The target is Colicin D from Enterobacterales, possibly a single domain of it: MSQKLLTFARSFINGEISAEDFADPYQMLWKTEGENGDSLKDNDQDSEKCSTIFCLADQFNPDNDREKDEFDADELKARVRAVLDNE

The starting nanobody, numbered sequentially like the target, is: EVQLVESGGGLVQPGGSLRLSCAASGFKSFKRRMSWVRQAPGKGLEWVADIFRSGTYKYYVDSVKGRFTISRDNAKKSLYLQMNSLRAEDTAVYYCARIRILGFGSFEILHRGQGTLVTVSS

Co-folded model of the target and the binder:
């Protein structure tokens, strides 16, 4: 579960897919995998990374009408990279 | 200030259909994940459906899959819920909402409207 999501996020920060092709599909995948997750015992650190990335993706707005709490593609990528590189 | 105004509720017989609308204002951009949630009499809030910013990705609670369709018009800052094959258990106040997911089955309301009542009764 978490590994599929983390691999998807890695493809985004590596430039293999755009922020626009990442943000909504990631959130959808997270929700789909989460329905089955309360009986699964995944790595807690990986699970926390995945939920953090969900919140970041939810704040993505590609357009020039972004609110103060929203990210453009470059900021989203930087924040997702920080989560995946784990510090 | 963000405002959401729901409309389109009413009394309908089982098997009937209704279309709910939600008008949003106060957003600079409406391109956000939006939700319908509902509250049956004497019960807590239940998440019903999500629609993501472009309208392409949609997700539903199992009890409404195949019967309800969420949609949006970003230019009009509007959200819709087409409800078909209505059942008595769909009776609730329906809210257009922006929610934050907290965990499985758990969410926080960031914004919602006053709600619109849907009553399914013979």
């Amino acid at each position: 579960m978490s590994q599929k999501l983390l691999t998807f996020a890695r493809s985004f920060i590596n430039g293999e897919i755009s922020a626009e092709d990442f943000a909504d599909p990631y959130q959808m995948l997270w929700k789909t995998e989460g329905e089955n997750g309360d009986s699964l015992k995944d790595n807690d650190q990986d699970s926390e990374k995945c939920s953090t990335i969900f919140c970041l993706a939810d704040q993505f707005n590609p357009d020039n009408d972004r609110e103060k709490d929203e990210f453009d593609a470059d900021e989203l990528k930087a924040r997702v990279r920080a989560v995946l590189d784990n510090e | 200030e963000v405002q959401l105004v729901e409309s389109g509720g009413g009394l309908v017989q089982p098997g009937g259909s209704l279309r709910l609308s939600c008008a949003a204002s106060g957003f600079k951009s409406f391109k956000r994940r939006m939700s319908w949630v509902r509250q049956a009499p004497g019960k807590g809030l239940e998440w019903v459906a999500d629609i993501f910013r472009s309208g392409t990705y949609k997700y539903y609670v199992d009890s409404v899959k195949g019967r309800f369709t969420i949609s949006r018009d970003n230019a009009k800052k509007s959200l819709y819920l087409q409800m078909n094959s209505l059942r008595a258990e769909d009776t609730a106040v329906y809210y257009c909402a922006r929610i934050r997911i907290l965990g499985f089955g758990s969410f926080e309301i960031l914004h919602r409207g006053q709600g619109t009542l849907v009553t399914v009764s013979s």

All structures and binding effects described here are computed predictions, not measurements.

Problem 1. In the binder's CDR2, how does Arg53 to Tyr compare with the starting sequence?

Solution. The mutant scores below it, so the start remains the parent sequence. Arginine forms a salt bridge with target Asp24 and hydrogen bonds to the backbone of target Ala57 and Phe60. The tyrosine mutant cannot be placed reliably, but a neutral ring probably cannot reproduce those interactions.

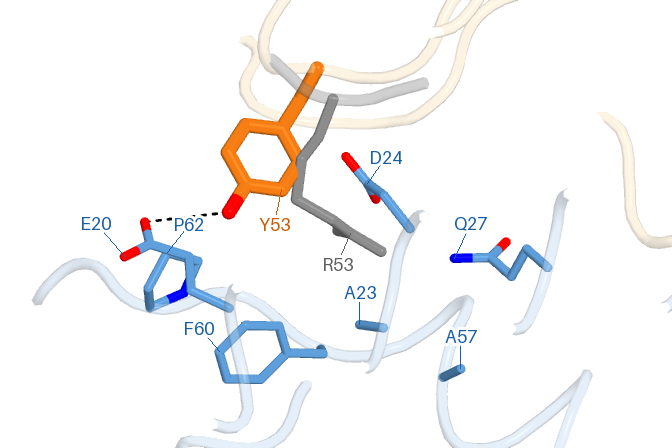
Arg53 to Tyr, with the old side chain gray, the new one orange, and target residues including Asp24, Ala57 and Phe60 blue. In every panel, a dashed line is a polar contact in that particular model; a bond that most other predictions lack is treated as absent in the text.

Problem 2. What does Ser29 to Asn do in the binder's CDR1?

Solution. It scores about level with the parent sequence and is not kept. Asparagine still rests against target Asp65 but lacks serine's hydrogen bonds to target Asn61 and Asp65, which suggests that those bonds contribute little.

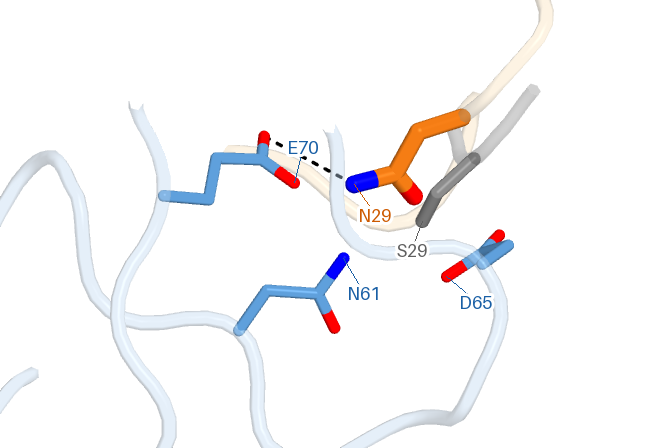
Ser29 to Asn beside target Asn61, Asp65 and Glu70.

Problem 3. Phe52 to Gly removes a side chain from CDR2. How does the mutant fare?

Solution. There is little difference, and phenylalanine stays. Packing against target Gln27 and Lys31 disappears, while binder Arg53 gains a hydrogen bond to the backbone of target Asp58, and the backbone of binder Ser54 gains one to target Asp24. These gains may offset the missing ring.

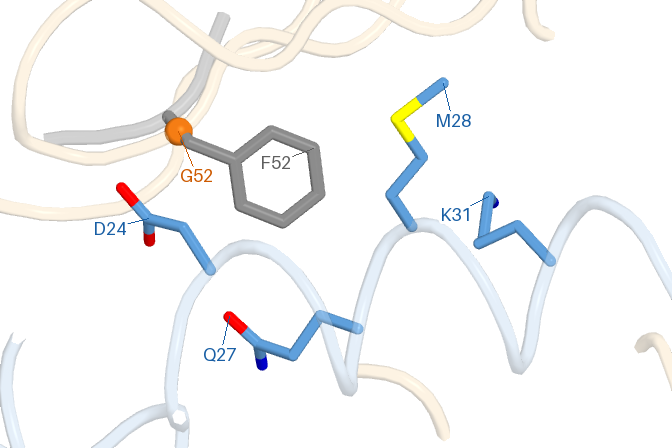
Phe52 to Gly with target Asp24, Gln27, Met28 and Lys31.

Problem 4. What follows when Ile101 to Glu puts a negative charge in CDR3?

Solution. This mutant scores above the parent sequence and replaces it. Glutamate preserves isoleucine's packing against target Trp30 and Phe54 and adds a salt bridge to target Lys31. Its methylene groups seem to suit the aromatic patch while its charged tip reaches the lysine alongside.

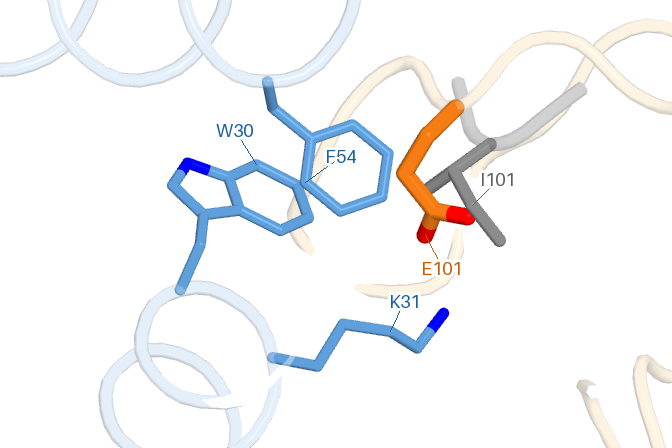
Ile101 to Glu near target Trp30, Lys31 and Phe54.

Problem 5. With binder Glu101 in place, what is the effect of Gly103 to Leu in the same loop?

Solution. The result is essentially a tie, so the parent sequence stands. Glycine only grazes target Trp30, and leucine only grazes target Ser51. The added hydrophobic bulk apparently finds little surface to cover.

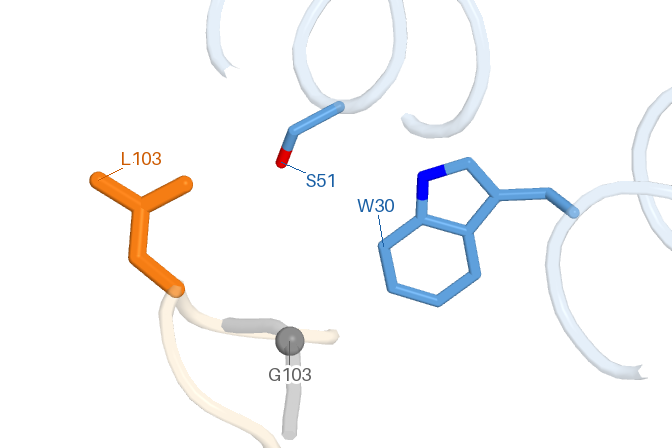
Gly103 to Leu with target Trp30 and Ser51.

Problem 6. Arg33 to Gln takes a positive charge out of CDR1. Where does this mutant land?

Solution. It scores above the parent sequence, and Gln33 is carried forward. Arginine lies against target Phe54 and forms a salt bridge with target Asp58, but it also sits near the positive target Lys31. Gln33 has just a hydrogen bond from its backbone to target Asp58, and neighbouring CDR1 residues gain contacts. Relief of charge repulsion plausibly outweighs the lost salt bridge.

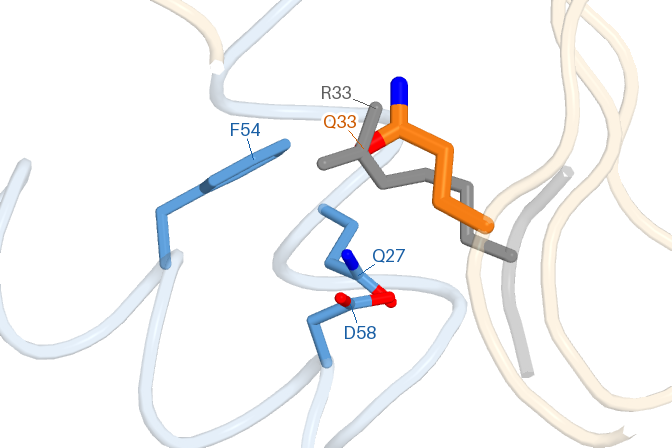
Arg33 to Gln beside target Gln27, Phe54 and Asp58.

Problem 7. How does the binder respond to Lys28 to Asn, also in CDR1?

Solution. The two sequences score about alike, and lysine is retained. Both residues touch target Glu67 and bond to it through their own backbone, while a hydrogen bond to the target backbone shifts from Arg66 to Asp65. Binder Arg32 loses contacts with target Asp58 and Gln59 at no evident cost. A charge at position 28 seems dispensable.

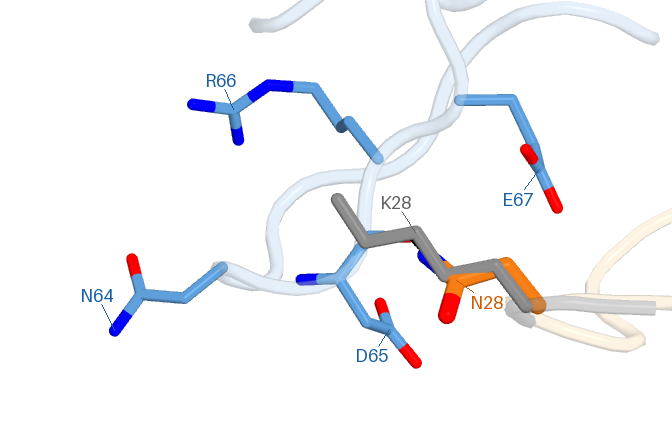
Lys28 to Asn along target Asp65, Arg66 and Glu67.

Problem 8. What comes of changing the binder's own Lys31 to Gln in CDR1?

Solution. The mutant scores on a par with the parent sequence, which is unchanged. Salt bridges to target Asp63 and Asp65 become hydrogen bonds, and contact with target Asn61 persists. A neutral donor appears to serve this part of the acidic loop about as well as a charged one.

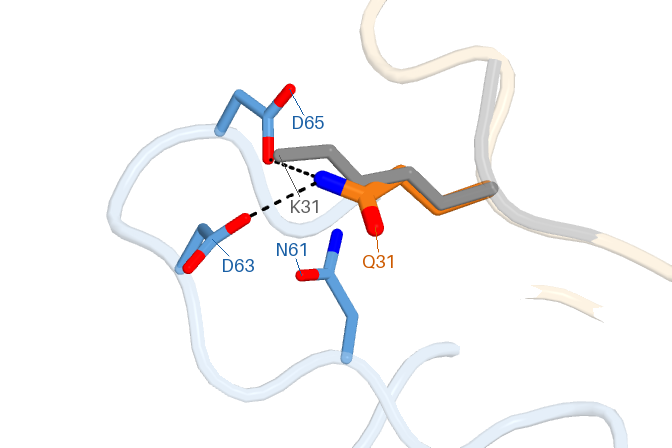
Binder Lys31 to Gln with target Asn61, Asp63 and Asp65.

Problem 9. Back in CDR3, how does Glu101 to Pro compare?

Solution. Proline scores far below the parent sequence and is dropped. It still lies against target Trp30 and Phe54, but the salt bridge to target Lys31 is gone and CDR2 contacts rearrange. As with isoleucine, packing alone seems to offer less than packing with a negative charge. Proline may also constrain the loop unfavorably.

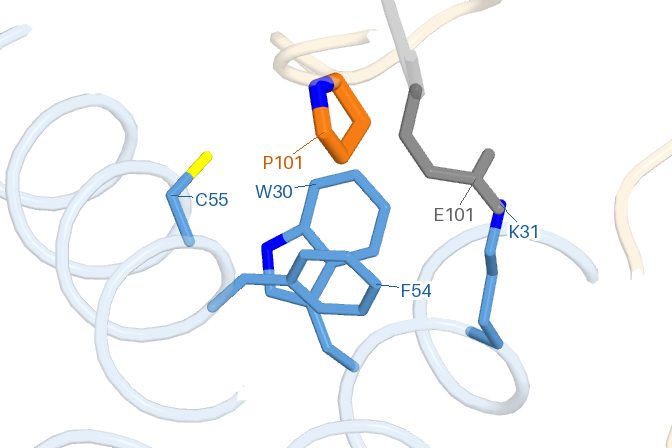
Glu101 to Pro near target Trp30, Lys31 and Phe54.

Problem 10. Ser54 to Arg brings a long, basic side chain into CDR2. What is the outcome?

Solution. The substitution scores below the parent sequence, so serine remains. Serine hydrogen bonds to target Asp24 through both backbone and side chain. Arginine replaces these bonds with a salt bridge, and binder Arg53 gains one to the same aspartate while losing its packing against target Phe60. Adjacent arginines sharing an acid may be a poor exchange for serine's close fit.

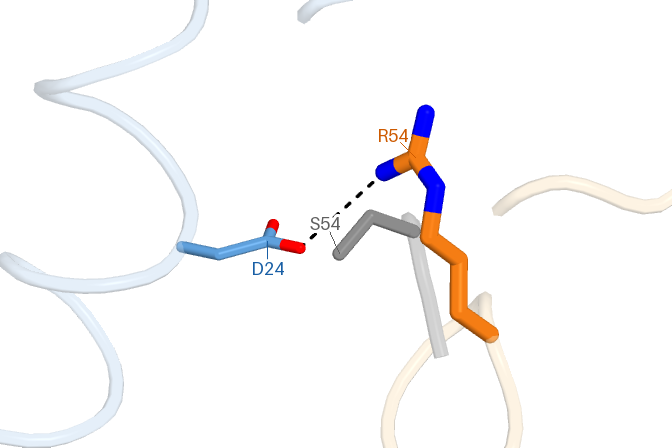
Ser54 to Arg next to target Asp24.

Problem 11. How does the mutant with Arg32 to Tyr in CDR1 perform?

Solution. It scores far below the parent sequence and is set aside. Arginine forms salt bridges with target Asp58, Asp69 and Glu70 and leans on target Gln59, whereas tyrosine merely brushes target Asp58 and Glu70. Leaving this acidic cluster without a well-placed positive partner is the likely cost.

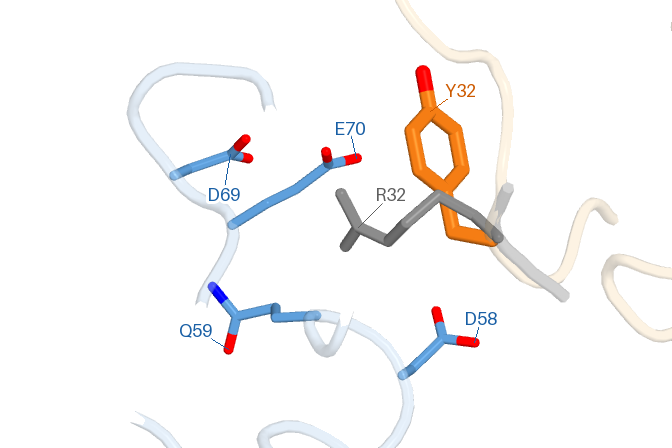
Arg32 to Tyr among target Asp58, Gln59, Asp69 and Glu70.

Problem 12. What happens when Phe52 to Arg exchanges a CDR2 ring for a charge?

Solution. Arginine scores far below phenylalanine, which stays. In this parent sequence the ring contacts target Asp24, Gln27, Met28 and Phe54. The mutant yields no dependable binding geometry, so its contacts cannot explain the result, though a positive charge near target Lys31 could be unwelcome.

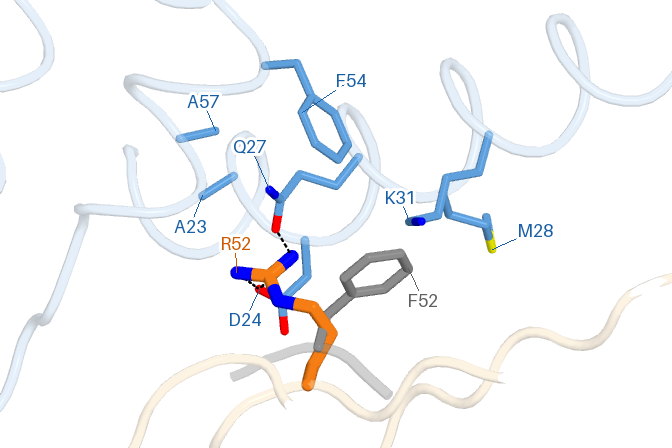
Phe52 to Arg with target residues including Asp24, Gln27, Met28, Lys31 and Phe54.

Problem 13. Where does Asp50 to Met, in CDR2, leave the design?

Solution. It scores far below the parent sequence, and aspartate is kept. Methionine touches target Lys31 but cannot form aspartate's salt bridge with it. Together with the mutants at binder position 101, this suggests that the target's lysine needs acidic partners more than hydrophobic contact.

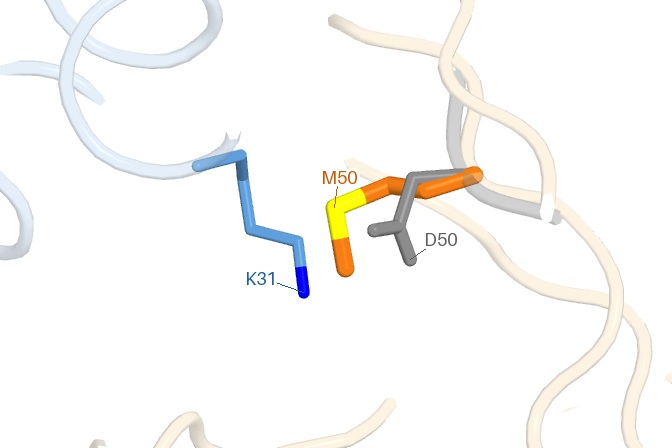
Asp50 to Met beside target Lys31.

Problem 14. Phe52 to Leu makes this CDR2 position aliphatic. How does it compare?

Solution. The mutant scores above the parent sequence and takes its place. Of the ring's contacts, leucine keeps only target Gln27. However, binder Gln33 now hydrogen bonds to target Lys31 and meets target Phe54, and binder Asp50 packs against that same lysine. A smaller hydrophobic residue may let these neighbours settle while retaining some packing that glycine, tested in an earlier background, lacks.

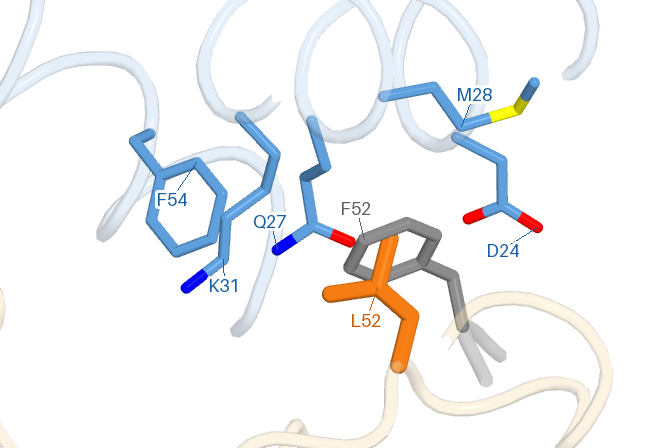
Phe52 to Leu with target Asp24, Gln27, Met28, Lys31 and Phe54.

Problem 15. Next to binder Leu52, what does Arg53 to Ser do?

Solution. Serine scores far below the parent sequence and is not adopted. Here arginine makes a salt bridge with target Asp24 and hydrogen bonds to target Gln27 and the backbone of target Ala57, Asp58 and Phe60. Serine scarcely reaches target Asp24. Since tyrosine also falls short, the site probably calls for arginine's combination of reach, charge and hydrogen bond donors.

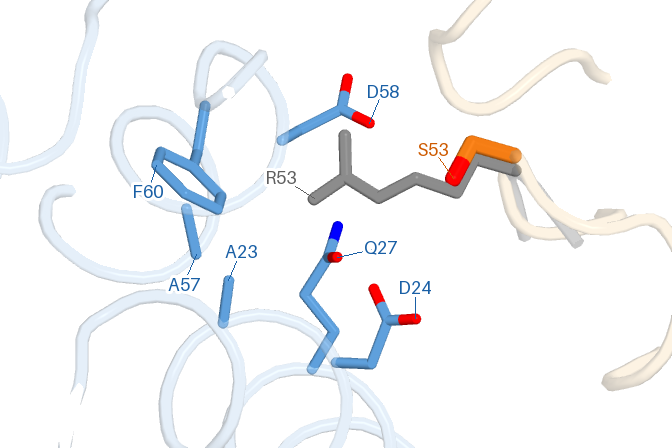
Arg53 to Ser near target Asp24, Gln27, Ala57, Asp58 and Phe60.

Problem 16. How does Gly103 to Ser, a small polar addition to CDR3, fare?

Solution. It scores roughly even with the parent sequence, so glycine stays. The hydrogen bond from glycine's backbone to target Ser51 is lost, and serine only skims target Ser47 and Ser51. The backbone of binder Leu102 takes up a bond to target Ser51, which may compensate.

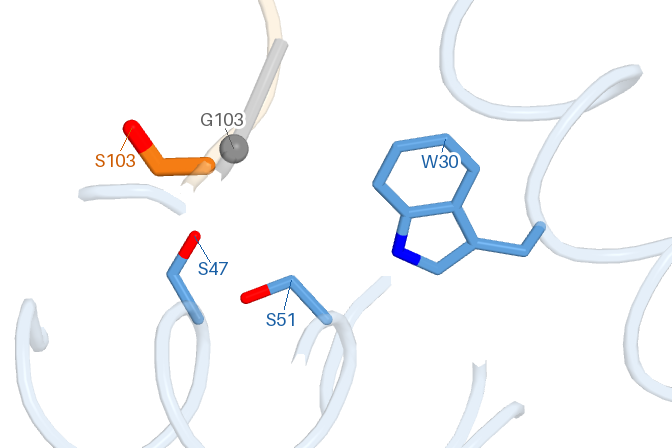
Gly103 to Ser with target Trp30, Ser47 and Ser51.

The best design overall carries Ile101 to Glu, Arg33 to Gln and Phe52 to Leu. It scores far above the start, and its interface is predicted with confidence.

Its sequence is: EVQLVESGGGLVQPGGSLRLSCAASGFKSFKRQMSWVRQAPGKGLEWVADILRSGTYKYYVDSVKGRFTISRDNAKKSLYLQMNSLRAEDTAVYYCARIRELGFGSFEILHRGQGTLVTVSS

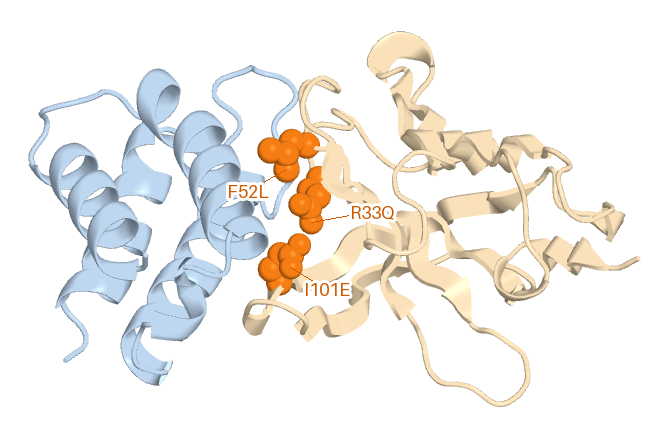
The whole final complex, with the target pale blue, the binder pale orange, and side chains that differ from the start as orange spheres.

The predictions favor a binder that matches this target's charges locally. On the acidic surface, they favor arginine at binder position 32, facing target Asp69 and Glu70, and at position 53, spanning target Asp24 and the backbone around target Ala57. Around target Lys31, they favor acids: binder Asp50, and binder Glu101, which also covers target Trp30 and Phe54. Between these charged anchors, neutral binder residues do best, with glutamine at 33, leucine at 52 and serine at 54.

Binder positions 28, 29, 31 and 103 tolerate the substitutions tried. For predicted binding, the things to avoid are replacing the anchoring arginines, taking an acidic partner away from target Lys31, and placing arginine at binder position 33, 52 or 54 merely because the target is acidic overall.